Researcher: Which surface does this nanobody cover? The target is a helicase from Dietzia, possibly just one domain of it.

Target: MSDDEQPPLEHAYAVLQYASWRAANPGRGVPAGFVTDSGFALGTWVRRMRAARRAGTLTAGRVHELDELGFTWSGDEDRRLGRNLRSAHRWSEMLGELDAYLAEHGDVIVPAKYVTPSGNRLGAWLSTQQRAWRRGALAEERRADLHRRGVRPTRDETLQAALDRSPVLAVHDPVRRHLP

Starting nanobody: QVQLQESGGGLVQAGGSLRLSCAASGGTIDDYLMGWFRQAPGKEREFVAASLGGFDLTYYADSVRGRFTISRDNAKNTVYLEMNSLKPEDTAVYYCAAADPDSPYYRSEEAFQFWGQGTQVTVSS

The predicted pose of the binder on its target:
Amino acid sequence: MSDDEQPPLEHAYAVLQYASWRAANPGRGVPAGFVTDSGFALGTWVRRMRAARRAGTLTAGRVHELDELGFTWSGDEDRRLGRNLRSAHRWSEMLGELDAYLAEHGDVIVPAKYVTPSGNRLGAWLSTQQRAWRRGALAEERRADLHRRGVRPTRDETLQAALDRSPVLAVHDPVRRHLP
Amino acid sequence: QVQLQESGGGLVQAGGSLRLSCAASGGTIDDYLMGWFRQAPGKEREFVAASLGGFDLTYYADSVRGRFTISRDNAKNTVYLEMNSLKPEDTAVYYCAAADPDSPYYRSEEAFQFWGQGTQVTVSS
């Protein structure tokens, strides 16, 4: 019979603080020594919950509760969450570069060696995403993002989609059509 | 600014049941930590139950676990405390309170910035 040692109100407050911190700091783990502006030792509380789980002193109900909050039980889970968020941020950044290209050129026929004004290798990036798409390695949400912008799994399909929309554009920029 | 109004207090026989309501106005309580506290004469105010909005989580003092139930109706912007198997020692003024998730307070009733006026519950033998 191992129950949580923390009184219910103190636990409820800690959960409120954790949830609030997570909302303000998506994709990050609570730093080990973190103390909130009000002086609540949130980092210590997280360590206590993790230790209690490892020791088997946290009730199954309390574990389930924290799981529903997205509580991370290890530094490895924190690192995984961070990697996922950085990946999402990079995806959004490169979609922004693609959108800028579309606004400037009227299509998404990006030459393989094209580099954006900010130094991003947009052409190589797009080729990589299309290869992943063809191999079933590109997530459904990411396929949808590209498809909405006129990108298709291959360069030929992407070009054909652009031609179906505006044949005049294909004629006026033959250099982009010859780039690998 | 959230304002809280309790109702439903009164006199009840031991073993009986009573339902308290806490109506909120001036803001939604959807994301608040909502709490019930009580204060018997000559005693410090003590925690009874809490409900964390957004996650449907509830917490109880040991003295009331299994007898009291906190619940919400977000459509009515209202929190309830269902009290069953009442005992004379449950006699107290019951207060509804709210803690903003962005509050800088912690671990005590100081975390609760908004308070109702209280409602009397008296449990007779």

Modeller: It covers a helix spanning target P8 to S20, a loop from D37 to F40, and a helical patch at E65, E68 and L69. Numbering runs sequentially along each chain, without an antibody scheme. All structures and outcomes here come from computational prediction, with nothing measured in a lab.

Researcher: What does Y106->S do? This CDR3 tyrosine rests against target Y13, S38, G39 and F40.

Modeller: It is predicted to improve binding, and the design becomes the template. Serine only grazes target Y13, but binder Y105 gains a backbone-to-backbone hydrogen bond with target S38. Removing the ring may let the two loops settle together.

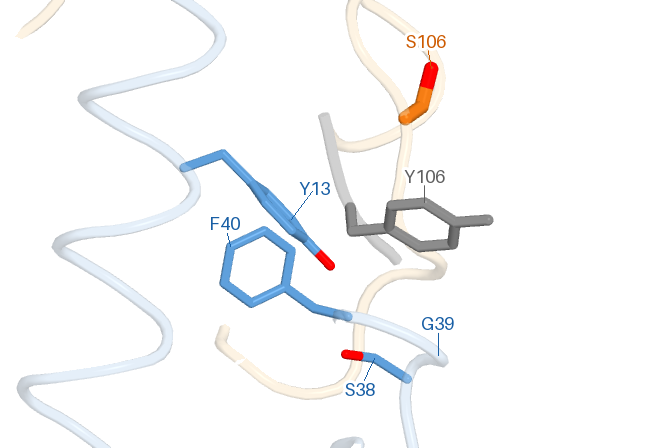
Y106->S beside target Y13, S38, G39 and F40, with the old side chain gray, the new one orange and target residues blue. In every panel, a dashed line is a polar contact in that particular model; the text goes by what most predictions agree on, which may be fewer bonds.

Researcher: What about D31->N + S108->V? Binder D31, in CDR1, brushes target L16, and S108, in CDR3, brushes target L9.

Modeller: Predicted binding is improved, so both changes enter the template. N31 remains peripheral, while V108 lies against target L9, E10 and Y13, and binder L33 reaches Y13. Added nonpolar contact may outweigh losing binder R107's salt bridge to E10 and Y105's hydrogen bond to Y13, though neither change is tested alone.

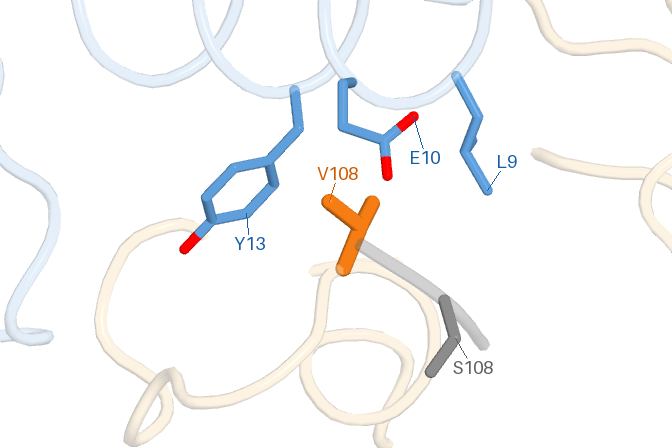
S108->V with target L9, E10 and Y13.

Researcher: And F55->L, in CDR2, where the ring touches target A19 and L69?

Modeller: That is predicted to be neutral, and the template stays. Leucine keeps target L69 and gives up A19, suggesting that a smaller hydrophobic side chain suffices.

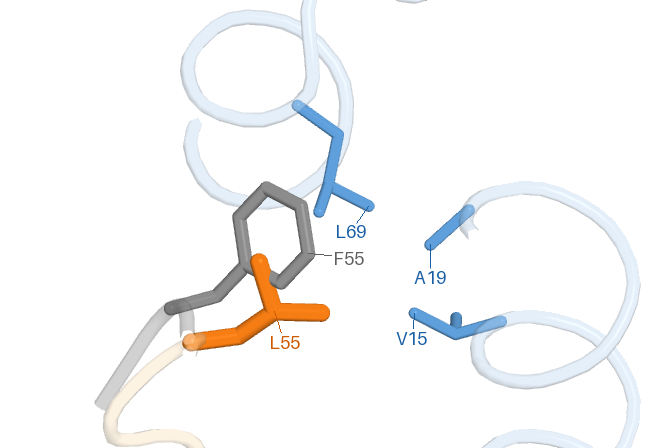
F55->L with target V15, A19 and L69.

Researcher: How does G54->V + A99->L fare? G54, in CDR2, has no stable contact, and A99, in CDR3, skims target L16.

Modeller: Predicted binding is essentially unchanged, so neither is adopted. V54 finds no lasting partner. L99 meets target Y13, but binder L33 and A111 lose that ring, and P101 loses target S20. The design seems to trade some contacts for others.

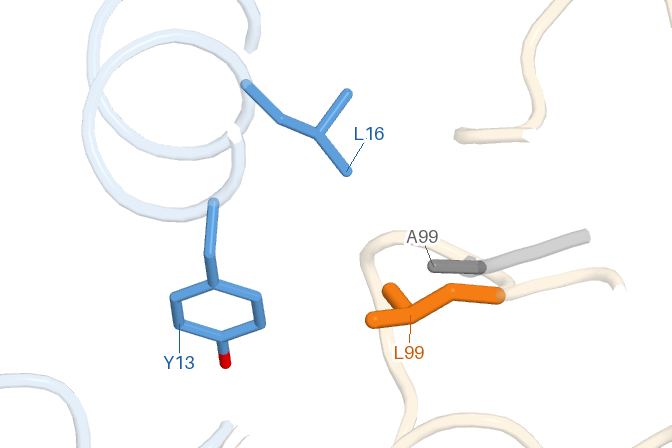
A99->L with target Y13 and L16.

Researcher: Take G54->V + F55->L + D102->H. G54 lacks a partner, F55 touches target A19 and L69, and D102, in CDR3, grazes target S38.

Modeller: The calculation favors this design, which becomes the template. V54 now contacts target L69, L55 contacts E68 and L69, and H102 lies against target D37 and hydrogen-bonds to it. Replacing a carboxylate near D37 with a hydrogen-bond donor is a plausible explanation, but the two CDR2 changes may also help in combination.

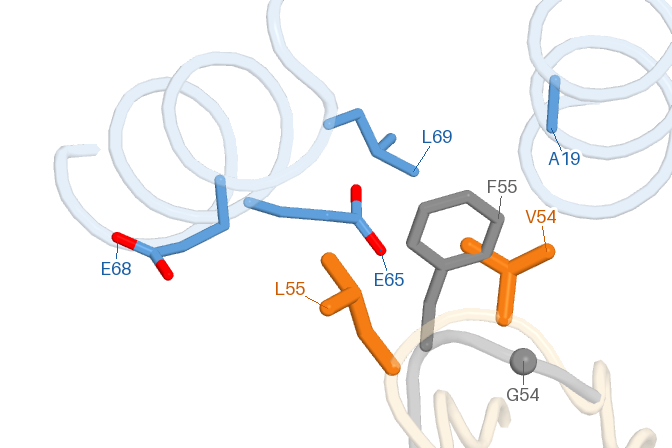
F55->L + G54->V with target A19, E65, E68 and L69.

Researcher: What happens with L55->F + L57->I + Y59->L in CDR2? L55 contacts target E68 and L69, and L57 contacts E65 and L69. Y59 covers target H11, A12 and E65, hydrogen-bonding to the glutamate.

Modeller: It is predicted to impair binding greatly and is set aside. F55 touches only target A19, I57 only V15, and L59 only A12. All three leave the E65 to L69 patch, and leucine cannot replace tyrosine's hydrogen bond. That probably explains the loss, without singling out one change.

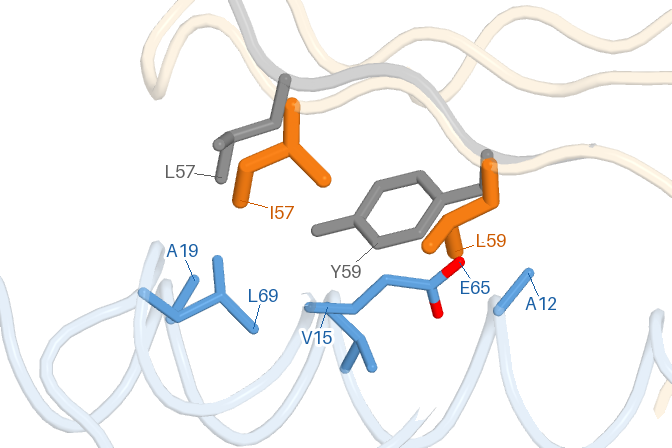
Y59->L + L57->I with target A12, V15, A19, E65 and L69, the old binder overlaid on the new pose.

Researcher: And L52->M + L57->I + S103->G? L52, in CDR2, sits on target V15 and L16, L57 on E65 and L69, and S103, in CDR3, brushes Y13 and S38.

Modeller: Predicted binding is reduced, so the template stands. M52 adds target A12 and G103 stays marginal, while I57 keeps E65 but loses L69. Isoleucine's branch near the backbone may suit this spot poorly, although the other changes could contribute.

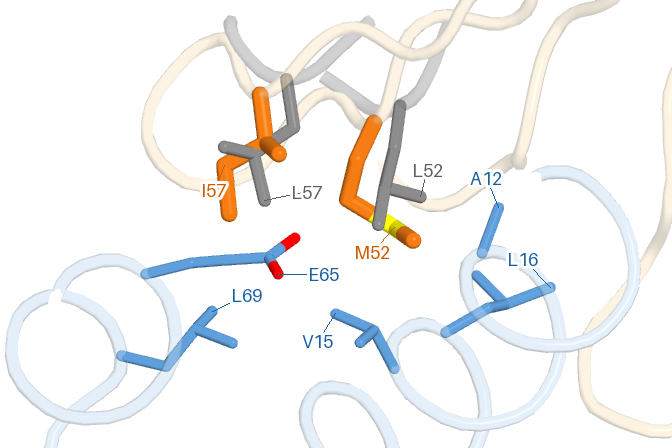
L52->M + L57->I with target A12, V15, L16, E65 and L69.

Researcher: What of V108->G, removing the side chain that lies on target L9, E10 and Y13?

Modeller: It is predicted to be neutral, and valine stays. Glycine forms a backbone hydrogen bond to target E10, which may compensate. The valine's packing therefore looks dispensable in this template.

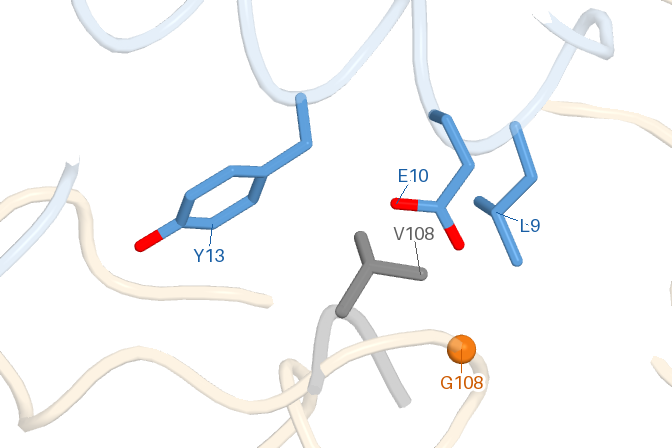
V108->G with target L9, E10 and Y13.

Researcher: Consider L57->P + P101->D. L57 contacts target E65 and L69, while P101, in CDR3, rests on L16 and hydrogen-bonds through its backbone to Q17.

Modeller: The pair is predicted to destabilize the complex and is dropped. D101 preserves those contacts and adds a hydrogen bond to target S20. However, P57 only grazes E65, and binder H102 loses its hydrogen bond to target D37. Those losses likely outweigh the gain.

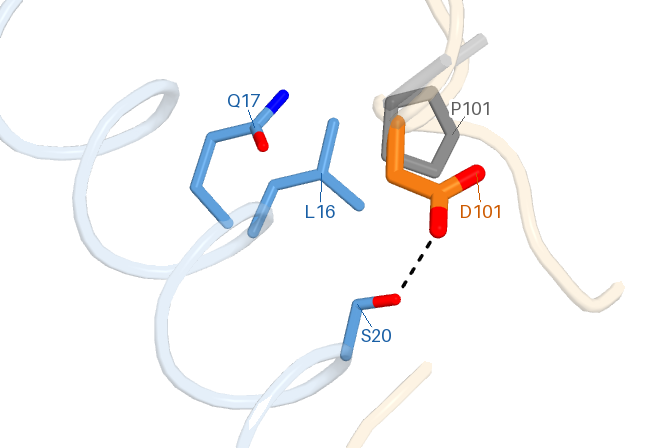
P101->D with target L16, Q17 and S20.

Researcher: What does A99->Y do, given the alanine's faint contact with target L16?

Modeller: The calculation strongly disfavors it, so alanine remains. Y99 meets target Y13 and binder Y105 gains G39, but binder L33 loses A12 and Y13, and L55 loses E68. Leucine was tolerated here in an earlier design, so the larger ring may exceed the available room.

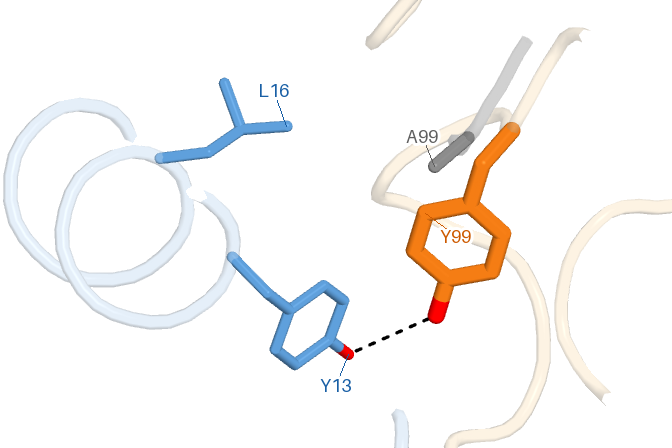
A99->Y with target Y13 and L16.

Researcher: And L33->I, in CDR1, where leucine lies against target A12 and Y13?

Modeller: Predicted binding is sharply reduced, and leucine is retained. I33 touches target Y13 and L16 instead. Binder L55 shifts from E68 toward L16 and A19, H102 loses its hydrogen bond to D37, and Y105 loses F40. The side chains are equal in size, so shape probably matters for seating the surrounding loops.

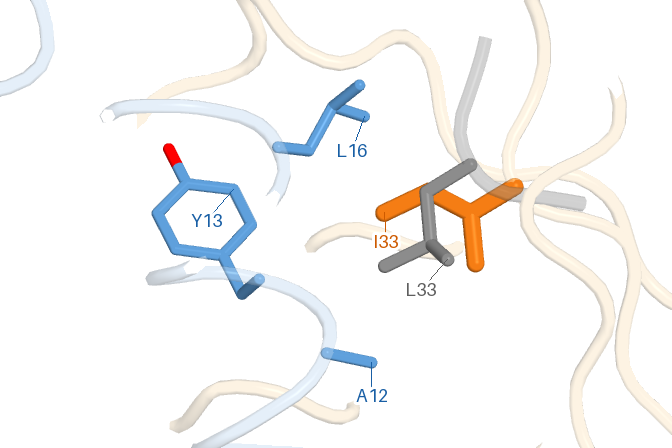
L33->I with target A12, Y13 and L16.

Researcher: How about S103->A? The serine only brushes target Y13 and S38.

Modeller: Predicted binding is about the same, leaving the template as it is. Alanine makes the same faint contacts, so the hydroxyl appears to contribute little.

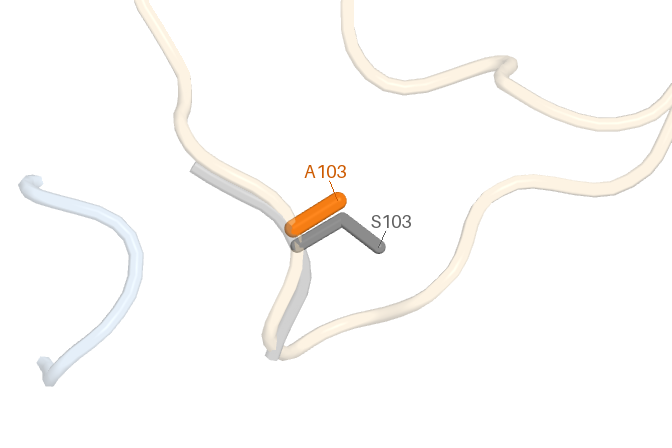
S103->A, with no target residue near enough to be drawn.

Researcher: What about Y59->M + Y105->K? Y59 covers target H11, A12 and E65, with a hydrogen bond to E65. Y105, in CDR3, contacts Y13, S38 and F40, with a backbone hydrogen bond to S38.

Modeller: This is predicted to be deleterious and is not kept. The binder shifts: M59 touches target P7, L9 and A12, K105 has no stable partner, and framework F37 loses target L9. The tyrosines may brace opposite sides of the site, though their separate contributions are unresolved.

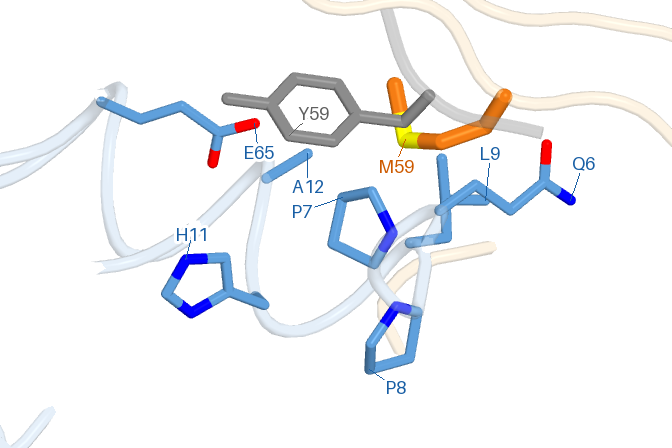
Y59->M with target residues including P7, L9, H11, A12 and E65.

Researcher: And L55->F + F112->V? L55 contacts target E68 and L69, and F112, in CDR3, contacts L9.

Modeller: The design is predicted to destabilize the complex severely, so the template holds. F55 touches target A19 and L69, V112 no longer reaches the target, and binder H102 loses its hydrogen bond to D37. Phenylalanine and leucine were interchangeable at 55 earlier, which casts suspicion on shortening F112 without proving it responsible.

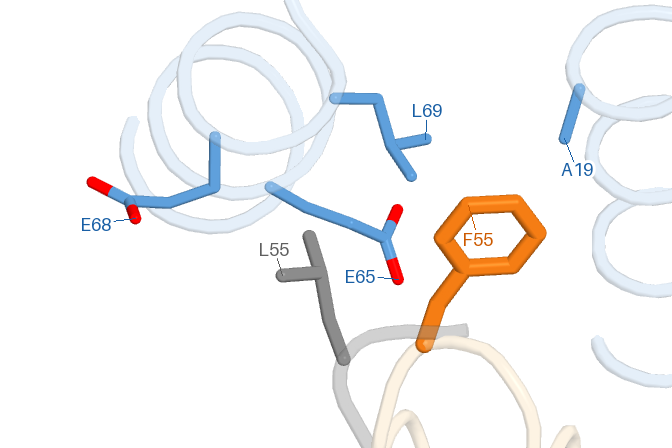
L55->F with target A19, E65, E68 and L69.

Researcher: What about N31->Y + S103->N + A111->I? N31 skims target L16, S103 skims Y13 and S38, and A111, in CDR3, rests on Y13.

Modeller: It is predicted to impair binding substantially and is discarded. Y31 has no lasting contact, N103 makes a backbone hydrogen bond to target Y13, and I111 still touches that ring. Binder H102 and Y105 lose their hydrogen bonds to target D37 and S38, and L55 loses E68. Extra bulk near Y13 may displace CDR3, but no single change can be blamed.

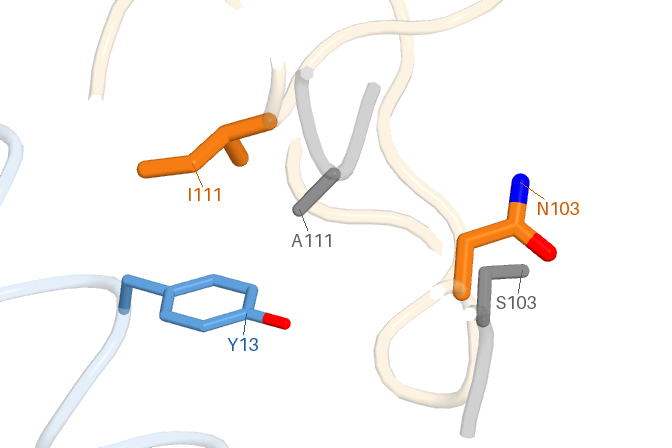
S103->N + A111->I with target Y13.

Researcher: Which design is best overall?

Modeller: The template carrying D31->N + G54->V + F55->L + D102->H + Y106->S + S108->V. Its predicted binding is greatly improved over the start, and its interface is modelled with confidence.

Final nanobody: QVQLQESGGGLVQAGGSLRLSCAASGGTIDNYLMGWFRQAPGKEREFVAASLGVLDLTYYADSVRGRFTISRDNAKNTVYLEMNSLKPEDTAVYYCAAADPHSPYSRVEEAFQFWGQGTQVTVSS

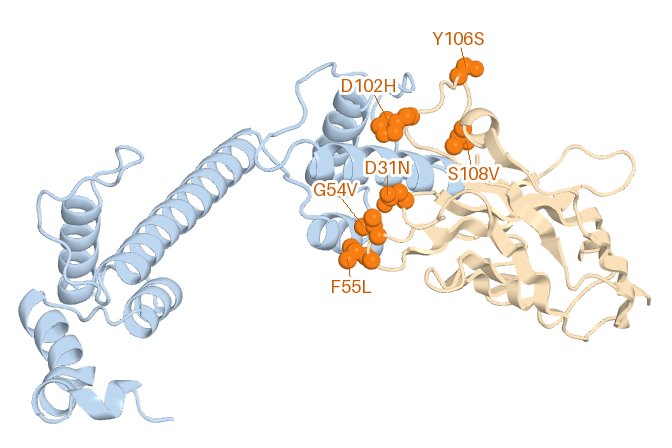
The final complex, with the target pale blue, the binder pale orange and side chains that differ from the start as orange spheres.

Researcher: What does this target want from a binder?

Modeller: The predictions favor hydrophobic cover for the first target helix: binder F37, F47 and F112 on L9, leucine at 33 on A12 and Y13, and L52 and P101 on L16. Aliphatic side chains at binder 54, 55 and 57 suit target L69, with tyrosine at 59 hydrogen-bonding to E65. At the target loop, the favored arrangement is binder H102 bonding to D37, Y105 against S38 and F40, and a small residue at 106. Binder 103 tolerates alanine, and 108 tolerates glycine.

The calculation disfavors isoleucine at binder 33 and tyrosine at 99. Less certainly, since these come from combined changes, it argues against isoleucine or proline at 57, removing the rings at 59, 105 or 112, and added bulk around target Y13.